Client: The site on this bacterial oxidoreductase is mostly helical, with hydrophobic patches lying among acidic and basic side chains. How does a minibinder cover the greasy parts without stranding the charges?

Consultant: That depends on how each side chain fits its neighbours. All structures and outcomes here are computed predictions, plausible but unverified by measurement.

Client: The target sequence is: MPSSPEPWLLAFPDLRSVMTESIYEAAGGADGMLRLADAWHQRVLADPVVSHAFSHGFREDHTERLGAYLGEALGGPQAFTGSMSTESDVVRMHSGQGREEEMDRLALVAWDEALSDCGLTDDPRLAATLHSYFADAIRRMGEHNDDSDTVPEGLPLEVWTWDSSGSAGSGS

The starting binder, 69 residues long, is: MSEEESQERENEELAALYEEYQAISKALVRRYYSLPKKDPEERKRIMAQMKEADDEFDRRQEEIIRKYQ

The two are predicted to dock like this:
């Protein structure tokens, strides 16, 4: 708990409704998404186990695509589905390849490390929400792990709000 | 309680939860990377413990969020 919170925010209740900004905005908008995507990517490549999941190569634009995906999923503009790809293609890309739970779990660990790298853990509500978001995203990407042919067309890219964490734990 | 006071208490509880979870997660990760390469049963056990910790984090986070709105 900071010893001297921002007093002008406490004195102006109307600004509280402005502070119900999207997760995207709270995490630093488009630039924040790119920093987070880059931090995660570097952590994954440095991990002796997780980096094997990427031994088949990264696209050169992987960080930009991940940043666009994260931005859209967290309440920003439709930068991913509007010009890059679809949710069905993303899920399909992560399916049918025998992806192991260990790699998924360690990718989530790398995500938490990336949150700290980006200073996002200074806001504990944001950090907890971003953790839950990524854990859920990993779970969803693994739902068709046995057979990519089971991935439906037209899946929506799920957009998270601050309340999404309160119901996201239904996936085990 | 004012909405500002409620948000501060929610943040305090989430901070404590996140710190506790991270301490557990980091300890399990350190244990995982200290294992011999040919110990698949212990590796699976640690991954299950990581899942249990994350599931508990989710349950407690949900409770905290619901408690404050």
């Amino acid at each position: 708990m900071p010893s001297s919170p921002e007093p002008w925010l406490l004195a102006f209740p109307d600004l509280r409704s402005v502070m119900t900004e999207s997760i995207y905005e709270a995490a630093g908008g488009a630039d924040g998404m790119l920093r987070l995507a880059d931090a995660w990517h570097q952590r994954v490549l440095a991990d002796p186990v997780v980096s094997h999941a990427f031994s088949h190569g990264f696209r050169e634009d992987h960080t930009e695509r991940l940043g666009a995906y994260l931005g859209e999923a967290l309440g920003g503009p439709q930068a991913f589905t509007g010009s890059m790809s679809t949710e069905s293609d993303v899920v399909r890309m992560h399916s049918g390849q025998g992806r192991e739970e260990e790699m998924d779990r360690l990718a989530l660990v790398a995500w938490d490390e990336a949150l700290s790298d980006c200073g996002l853990t200074d806001d504990p509500r944001l950090a907890a929400t971003l953790h839950s978001y990524f854990a859920d995203a990993i779970r969803r990407m693994g739902e068709h792990n046995d057979d990519s042919d089971t991935v439906p067309e037209g899946l929506p890219l799920e957009v998270w709000t601050w309340d999404s964490s309160g119901s996201a734990g239904s996936g085990s | 309680m004012s909405e500002e006071e409620s948000q501060e208490r929610e943040n305090e509880e989430l901070a404590a939860l996140y710190e506790e979870y991270q301490a557990i997660s980091k300890a399990l990760v350190r244990r995982y990377y200290s294992l011999p390469k040919k110990d698949p049963e212990e590796r699976k056990r640690i991954m299950a413990q990581m899942k249990e910790a994350d599931d508990e984090f989710d349950r407690r986070q949900e409770e905290i969020i619901r408690k404050y709105q």

Each step edits the template, meaning the best binder so far. First, what would you expect V29A to do to binding? The binder's Val29 rests against the target's Val109.

Consultant: Probably nothing, so the template stays. Alanine only grazes Val109, which suggests that this hydrophobic contact contributes little.

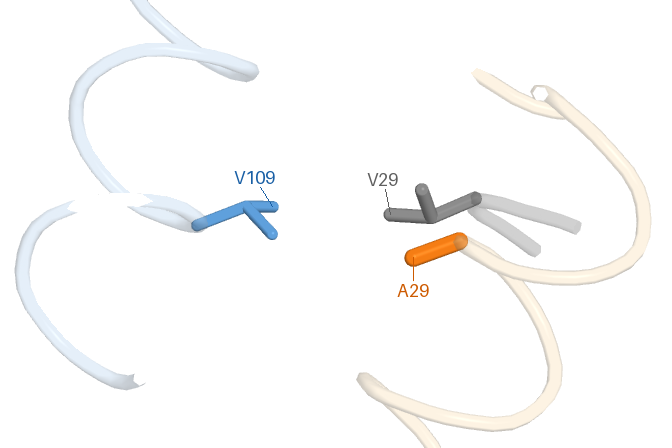
V29A beside the target's Val109, with the old side chain gray, the new one orange and target residues blue. In every panel, a dashed line is a polar contact in that particular model; the text goes by what most predictions agree on, which may be fewer bonds.

Client: I'm planning F57M, where the second helix's phenylalanine lies against the target's Ala128 and His131. What happens to binding?

Consultant: Predicted binding decreases. Methionine reaches the same residues, but a flexible chain probably covers them less well than a flat ring.

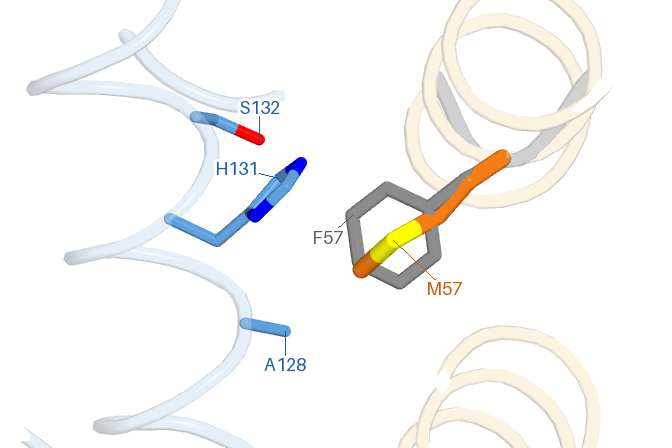
F57M with the target's Ala128, His131 and Ser132.

Client: Ala15, on the binder's first helix, touches the target's Pro124. Does A15L improve binding?

Consultant: No, it is predicted to make binding far worse, and the complex has no reliable arrangement. The helix probably sits too close to the proline to admit a leucine.

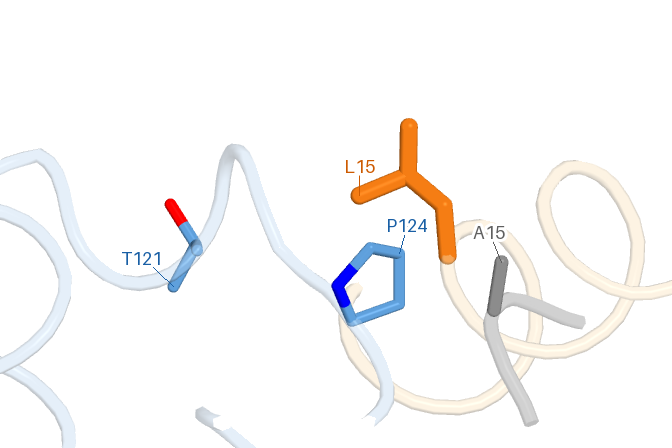
A15L with the target's Thr121 and Pro124.

Client: I need a binder at least as good as the template. Does E4D with S25Q and F57L clear that bar? Glu4 has no lasting contact, Ser25 brushes the target's Val109, and Phe57 covers its Ala128 and His131.

Consultant: No, it falls far short in the prediction. Asp4 and Gln25 add no contacts, while Leu57 keeps His131 but loses Ala128. The binder's Gln22 and Gln61 also lose their hydrogen bonds to the target. Removing the ring is a plausible cause, though the edits can't be separated.

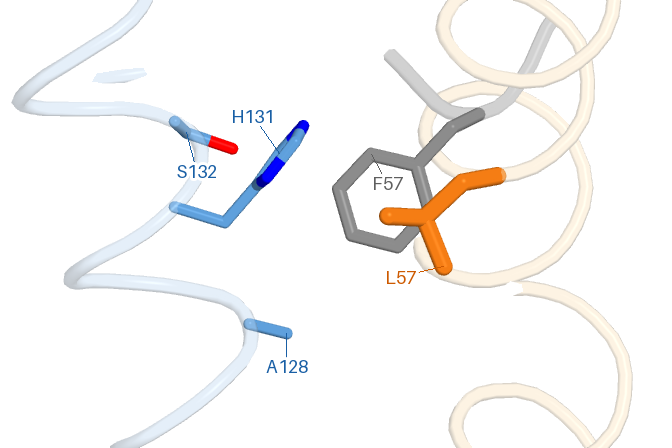
F57L with the target's Ala128, His131 and Ser132.

Client: Do V29A, M47E and K51H together leave binding intact? Val29 meets the target's Val109, Met47 lies across its Glu102, Arg105 and Leu106, and Lys51 skims Arg105.

Consultant: No, they severely impair predicted binding, leaving the binder's placement uncertain. V29A alone is neutral, so suspicion falls on the others. Glu47 would bring a negative charge to a spot beside the target's Leu106 and acidic Glu102.

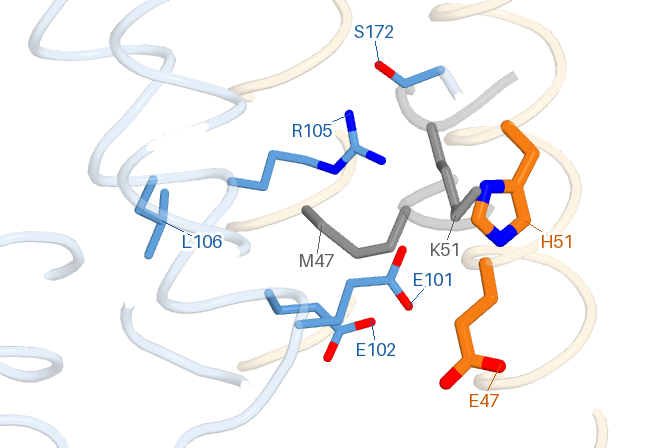
M47E and K51H with the target's Glu102, Arg105 and Leu106.

Client: Does binding get worse or better with A15W, R43K and E62H? The original residues touch the target's Pro124, Glu102 and Gly166, respectively.

Consultant: Much worse, most likely, with no trustworthy model of the complex. Tryptophan may crowd Pro124, as leucine seems to, but the other edits could contribute.

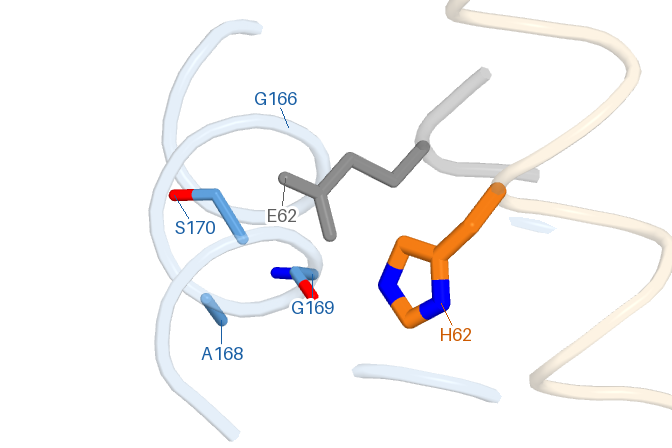
E62H with the target's Gly166, Ala168, Gly169 and Ser170.

Client: What do you expect from Y32Q, K51V and I65V? Tyr32 leans on the target's Leu106, Lys51 just reaches its Arg105, and Ile65 meets its Ser165.

Consultant: They probably weaken binding greatly, and no dependable bound structure emerges. All three shrink a side chain, and lost aromatic cover over Leu106 is one possible cause.

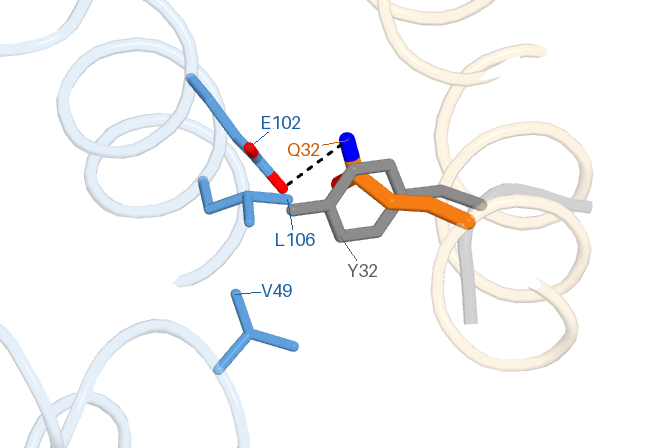
Y32Q with the target's Val49, Glu102 and Leu106.

Client: I'm planning K26R, at a first-helix lysine with no stable partner on the target. What happens?

Consultant: Predicted binding increases, and this becomes the template. Arg26 forms a salt bridge with the target's Glu113, probably because its longer reach and broad guanidinium group suit the carboxylate. The gain comes even though the binder's Asp54 loses its salt bridge to the target's Arg105.

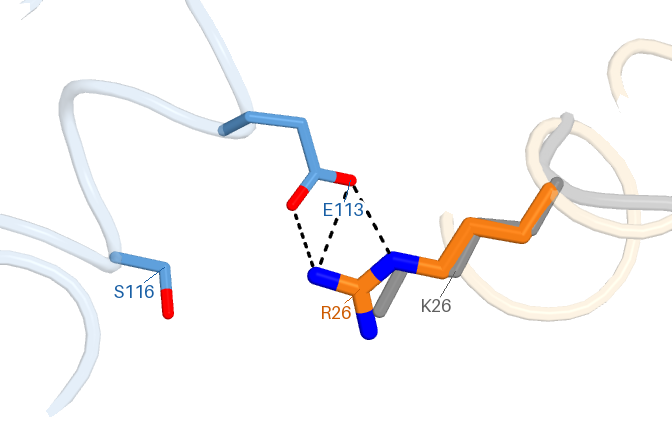
K26R with the target's Glu113 and Ser116.

Client: In this template, Tyr32 contacts the target's Val49 and Leu106 and hydrogen-bonds to its Glu102, while Asp54 hydrogen-bonds to its His131. Does Y32F with D54F improve binding?

Consultant: No, predicted binding gets far worse. Phe32 keeps the same neighbours, and Phe54 settles against the target's Arg105, Leu108 and Val109, but both hydrogen bonds go. The new packing apparently fails to repay that loss here.

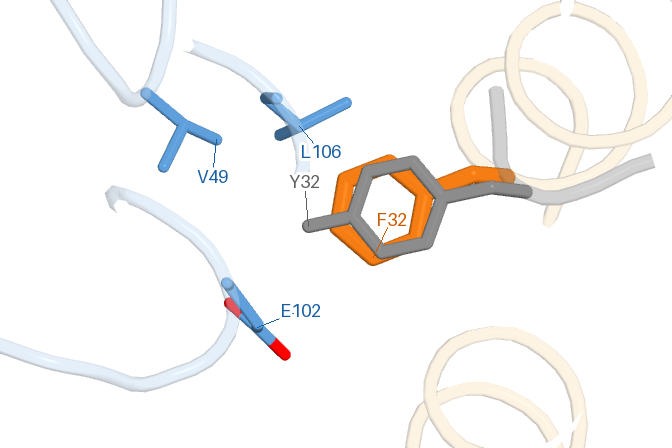
Y32F with the target's Val49, Glu102 and Leu106.

Client: Is Y18F at least as good as the template? Tyr18 hydrogen-bonds to the target's Asp112 and nestles against its Thr121, Ala127 and Ala128.

Consultant: No, it is predicted to fall short. Phe18 touches Asp112 and Thr121 but loses the hydrogen bond and both alanines. The hydroxyl probably anchors the ring and gives the acid a partner.

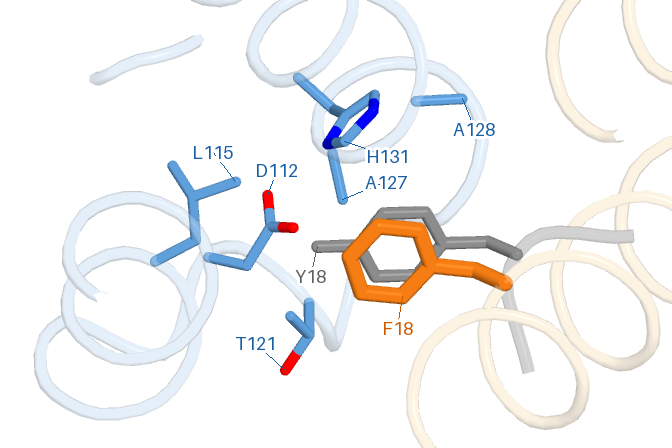
Y18F with the target's Asp112, Thr121, Ala127 and Ala128.

Client: Does D54F alone leave binding intact? Again, it replaces the aspartate bonded to the target's His131.

Consultant: No, it badly impairs predicted binding, and the docking becomes uncertain. So Y32F isn't needed to explain the earlier drop. This template seems unable to trade that polar contact for a bulky ring.

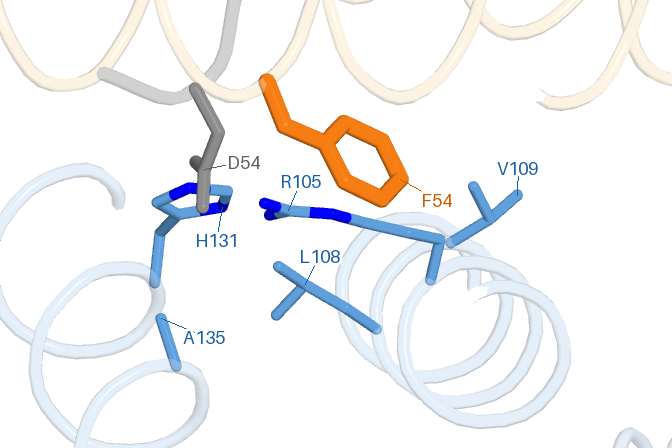
D54F with the target's Arg105, Leu108, Val109 and His131.

Client: Is binding worse or better with F57V and R66M? Phe57 covers the target's Ala128 and His131, and Arg66 hydrogen-bonds to the backbone of its Gly166.

Consultant: Far worse, most likely, with no convincing placement. Valine offers little reach, and methionine can't donate that hydrogen bond. Either could matter, though the result fits a preference for a ring at binder position 57.

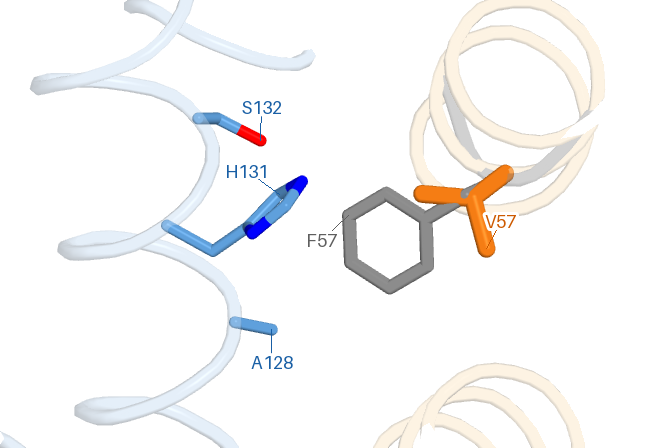
F57V overlaid on the template's pose, with the target's Ala128, His131 and Ser132.

Client: What would Q22F, Y33R and D54F do together? Gln22 hydrogen-bonds to the target's Asp112, Tyr33 hydrogen-bonds to its Asp47 and touches Pro48 and Leu106, and Asp54 bonds to its His131.

Consultant: They probably strengthen binding, and all three enter the template. Phe22 spreads over the target's Asp112, Ser116 and Thr121, while the binder's Tyr21 gains a hydrogen bond to Asp112. Arg33 takes over the salt bridge to the target's Glu113 from Arg26, despite lying near the target's own Arg43. Phe54 lies against the target's Arg105, Leu108 and Val109.

Client: Why would D54F work in this company?

Consultant: Its partners may seat the helices in a way that accommodates the ring, or simply outweigh its cost. Only the combination earns the credit.

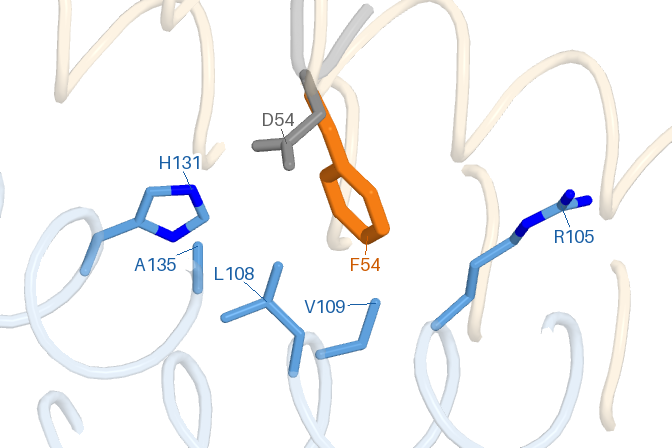
D54F with the target's Arg105, Leu108, Val109 and His131.

Client: I'm planning Y18W, Y21A and E62Y. Both tyrosines now hydrogen-bond to the target's Asp112 and touch its His131, and Glu62 has no consistent contact. What happens?

Consultant: Predicted binding decreases sharply, and the model can't position the binder with confidence. Removing both hydroxyls that serve Asp112 is a likely reason, though changes in bulk could also matter.

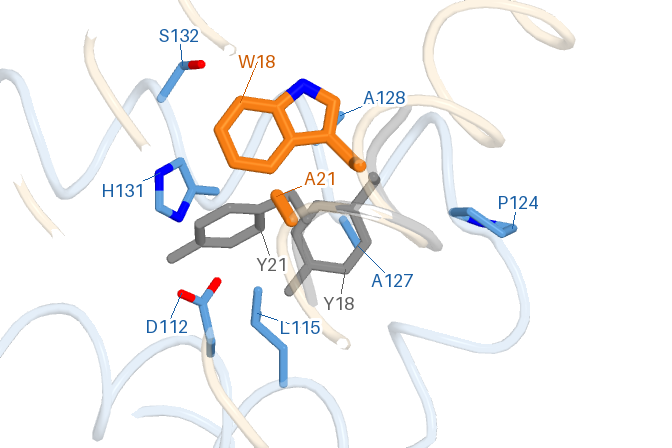
Y18W and Y21A overlaid on the template's pose, with the target's Asp112, Pro124 and His131.

Client: Does A15D with Q69H improve binding? Ala15 still abuts the target's Pro124, and Gln69, at the binder's end, holds nothing steadily.

Consultant: No, binding is expected to be far worse, with no well-defined complex. Ala15 is the likelier sensitive site, since aspartate would press extra bulk and a charge against the proline.

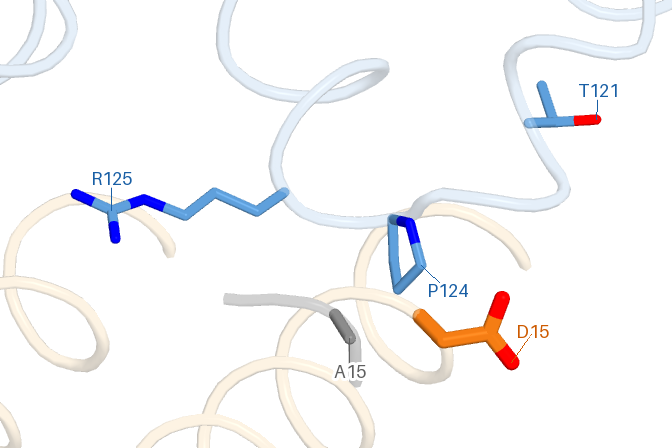
A15D with the target's Thr121, Pro124 and Arg125.

Client: Does E62Q with Q69S at least equal the template? Neither original residue keeps a hold on the target.

Consultant: Yes, it roughly matches it in the prediction, so the template stands. Gln62 hydrogen-bonds to the backbone of the target's Ser165, and Ser69 stays free. A bond at this flexible-looking edge may gain little over bonding to water.

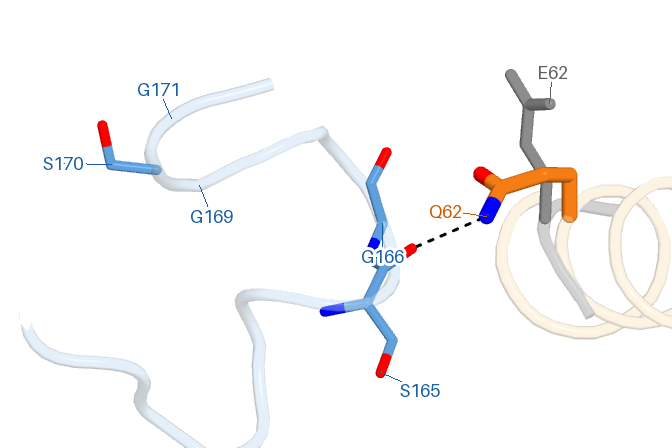
E62Q with the target's Ser165 and Gly166.

Client: Do N11D and R43Y leave binding intact? Asn11 touches the target's Arg125, and the binder's Arg43 currently lacks a steady partner.

Consultant: Yes, and they improve predicted binding, so both join the template. Asp11 keeps the contact with Arg125 and adds a salt bridge. Tyr43 rests against the target's Glu102, and the binder's Tyr32 gains a hydrogen bond to the target's Asp47. Charge pairing and added packing could each help.

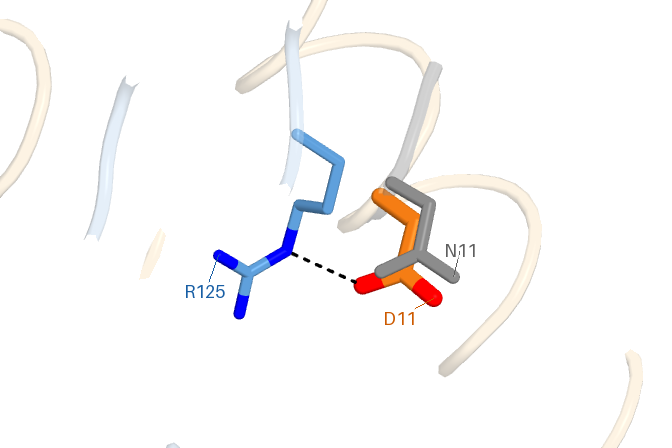
N11D with the target's Arg125.

Client: Gln61 hydrogen-bonds to the target's Ser132. Does Q61Y make binding worse or better?

Consultant: Most likely neither, so Gln61 stays. Tyr61 contacts the target's Ala128, Thr129, Ser132 and Ser165 and hydrogen-bonds to Thr129. But the binder's Ile65 loses the target's Ser165 and Gly166, and Phe54 loses its Val109, so gains and losses may cancel.

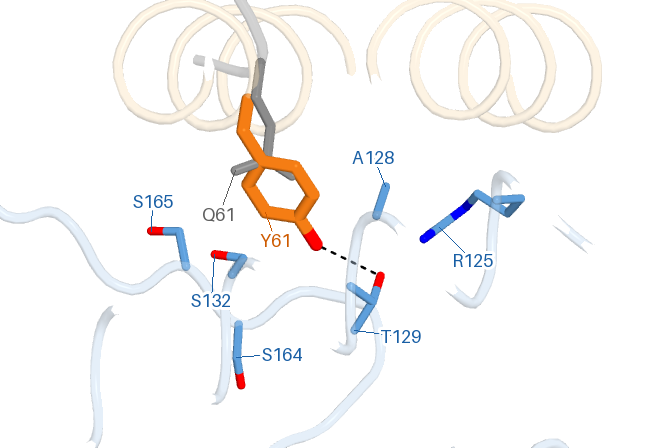
Q61Y with the target's Ala128, Thr129, Ser132 and Ser165.

Client: Which design comes out best overall?

Consultant: The one carrying N11D, Q22F, K26R, Y33R, R43Y and D54F, which is predicted to bind far better than the start, with a confidently modelled interface. Its sequence is: MSEEESQEREDEELAALYEEYFAISRALVRRYRSLPKKDPEEYKRIMAQMKEAFDEFDRRQEEIIRKYQ

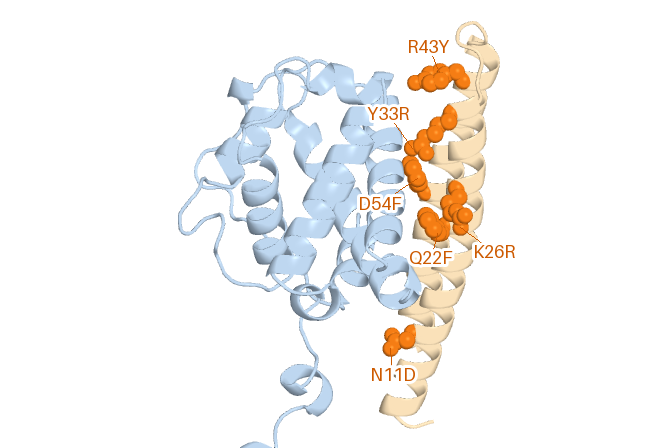
The whole final complex, with the target pale blue, the binder pale orange and side chains that differ from the start as orange spheres.

Client: So what does this target want from a binder?

Consultant: The predictions favor an aromatic core with polar groups placed against the target's charges. The binder's Tyr18 and Tyr21 offer hydroxyls to the target's Asp112, and Phe57 covers its Ala128 and His131. Binder position 15 appears to need a side chain as small as alanine against the target's Pro124. The binder's Tyr32 and Met47 cover the target's Leu106, though neither is changed alone.

Around that core, the predictions favor an arginine reaching the target's Glu113, from binder position 26 or 33. They also favor Asp11 facing the target's Arg125, paired with Tyr43 against its Glu102. Phe54 is favored only alongside Phe22 and Arg33.

Client: And what should I avoid?

Consultant: The predictions argue against bulk or charge at binder position 15, aliphatic replacements for Phe57, removing Tyr18's hydroxyl, and introducing Phe54 alone. Binder positions 29, 61, 62 and 69 look more tolerant, but the extra contacts at 61 and 62 bring no predicted gain.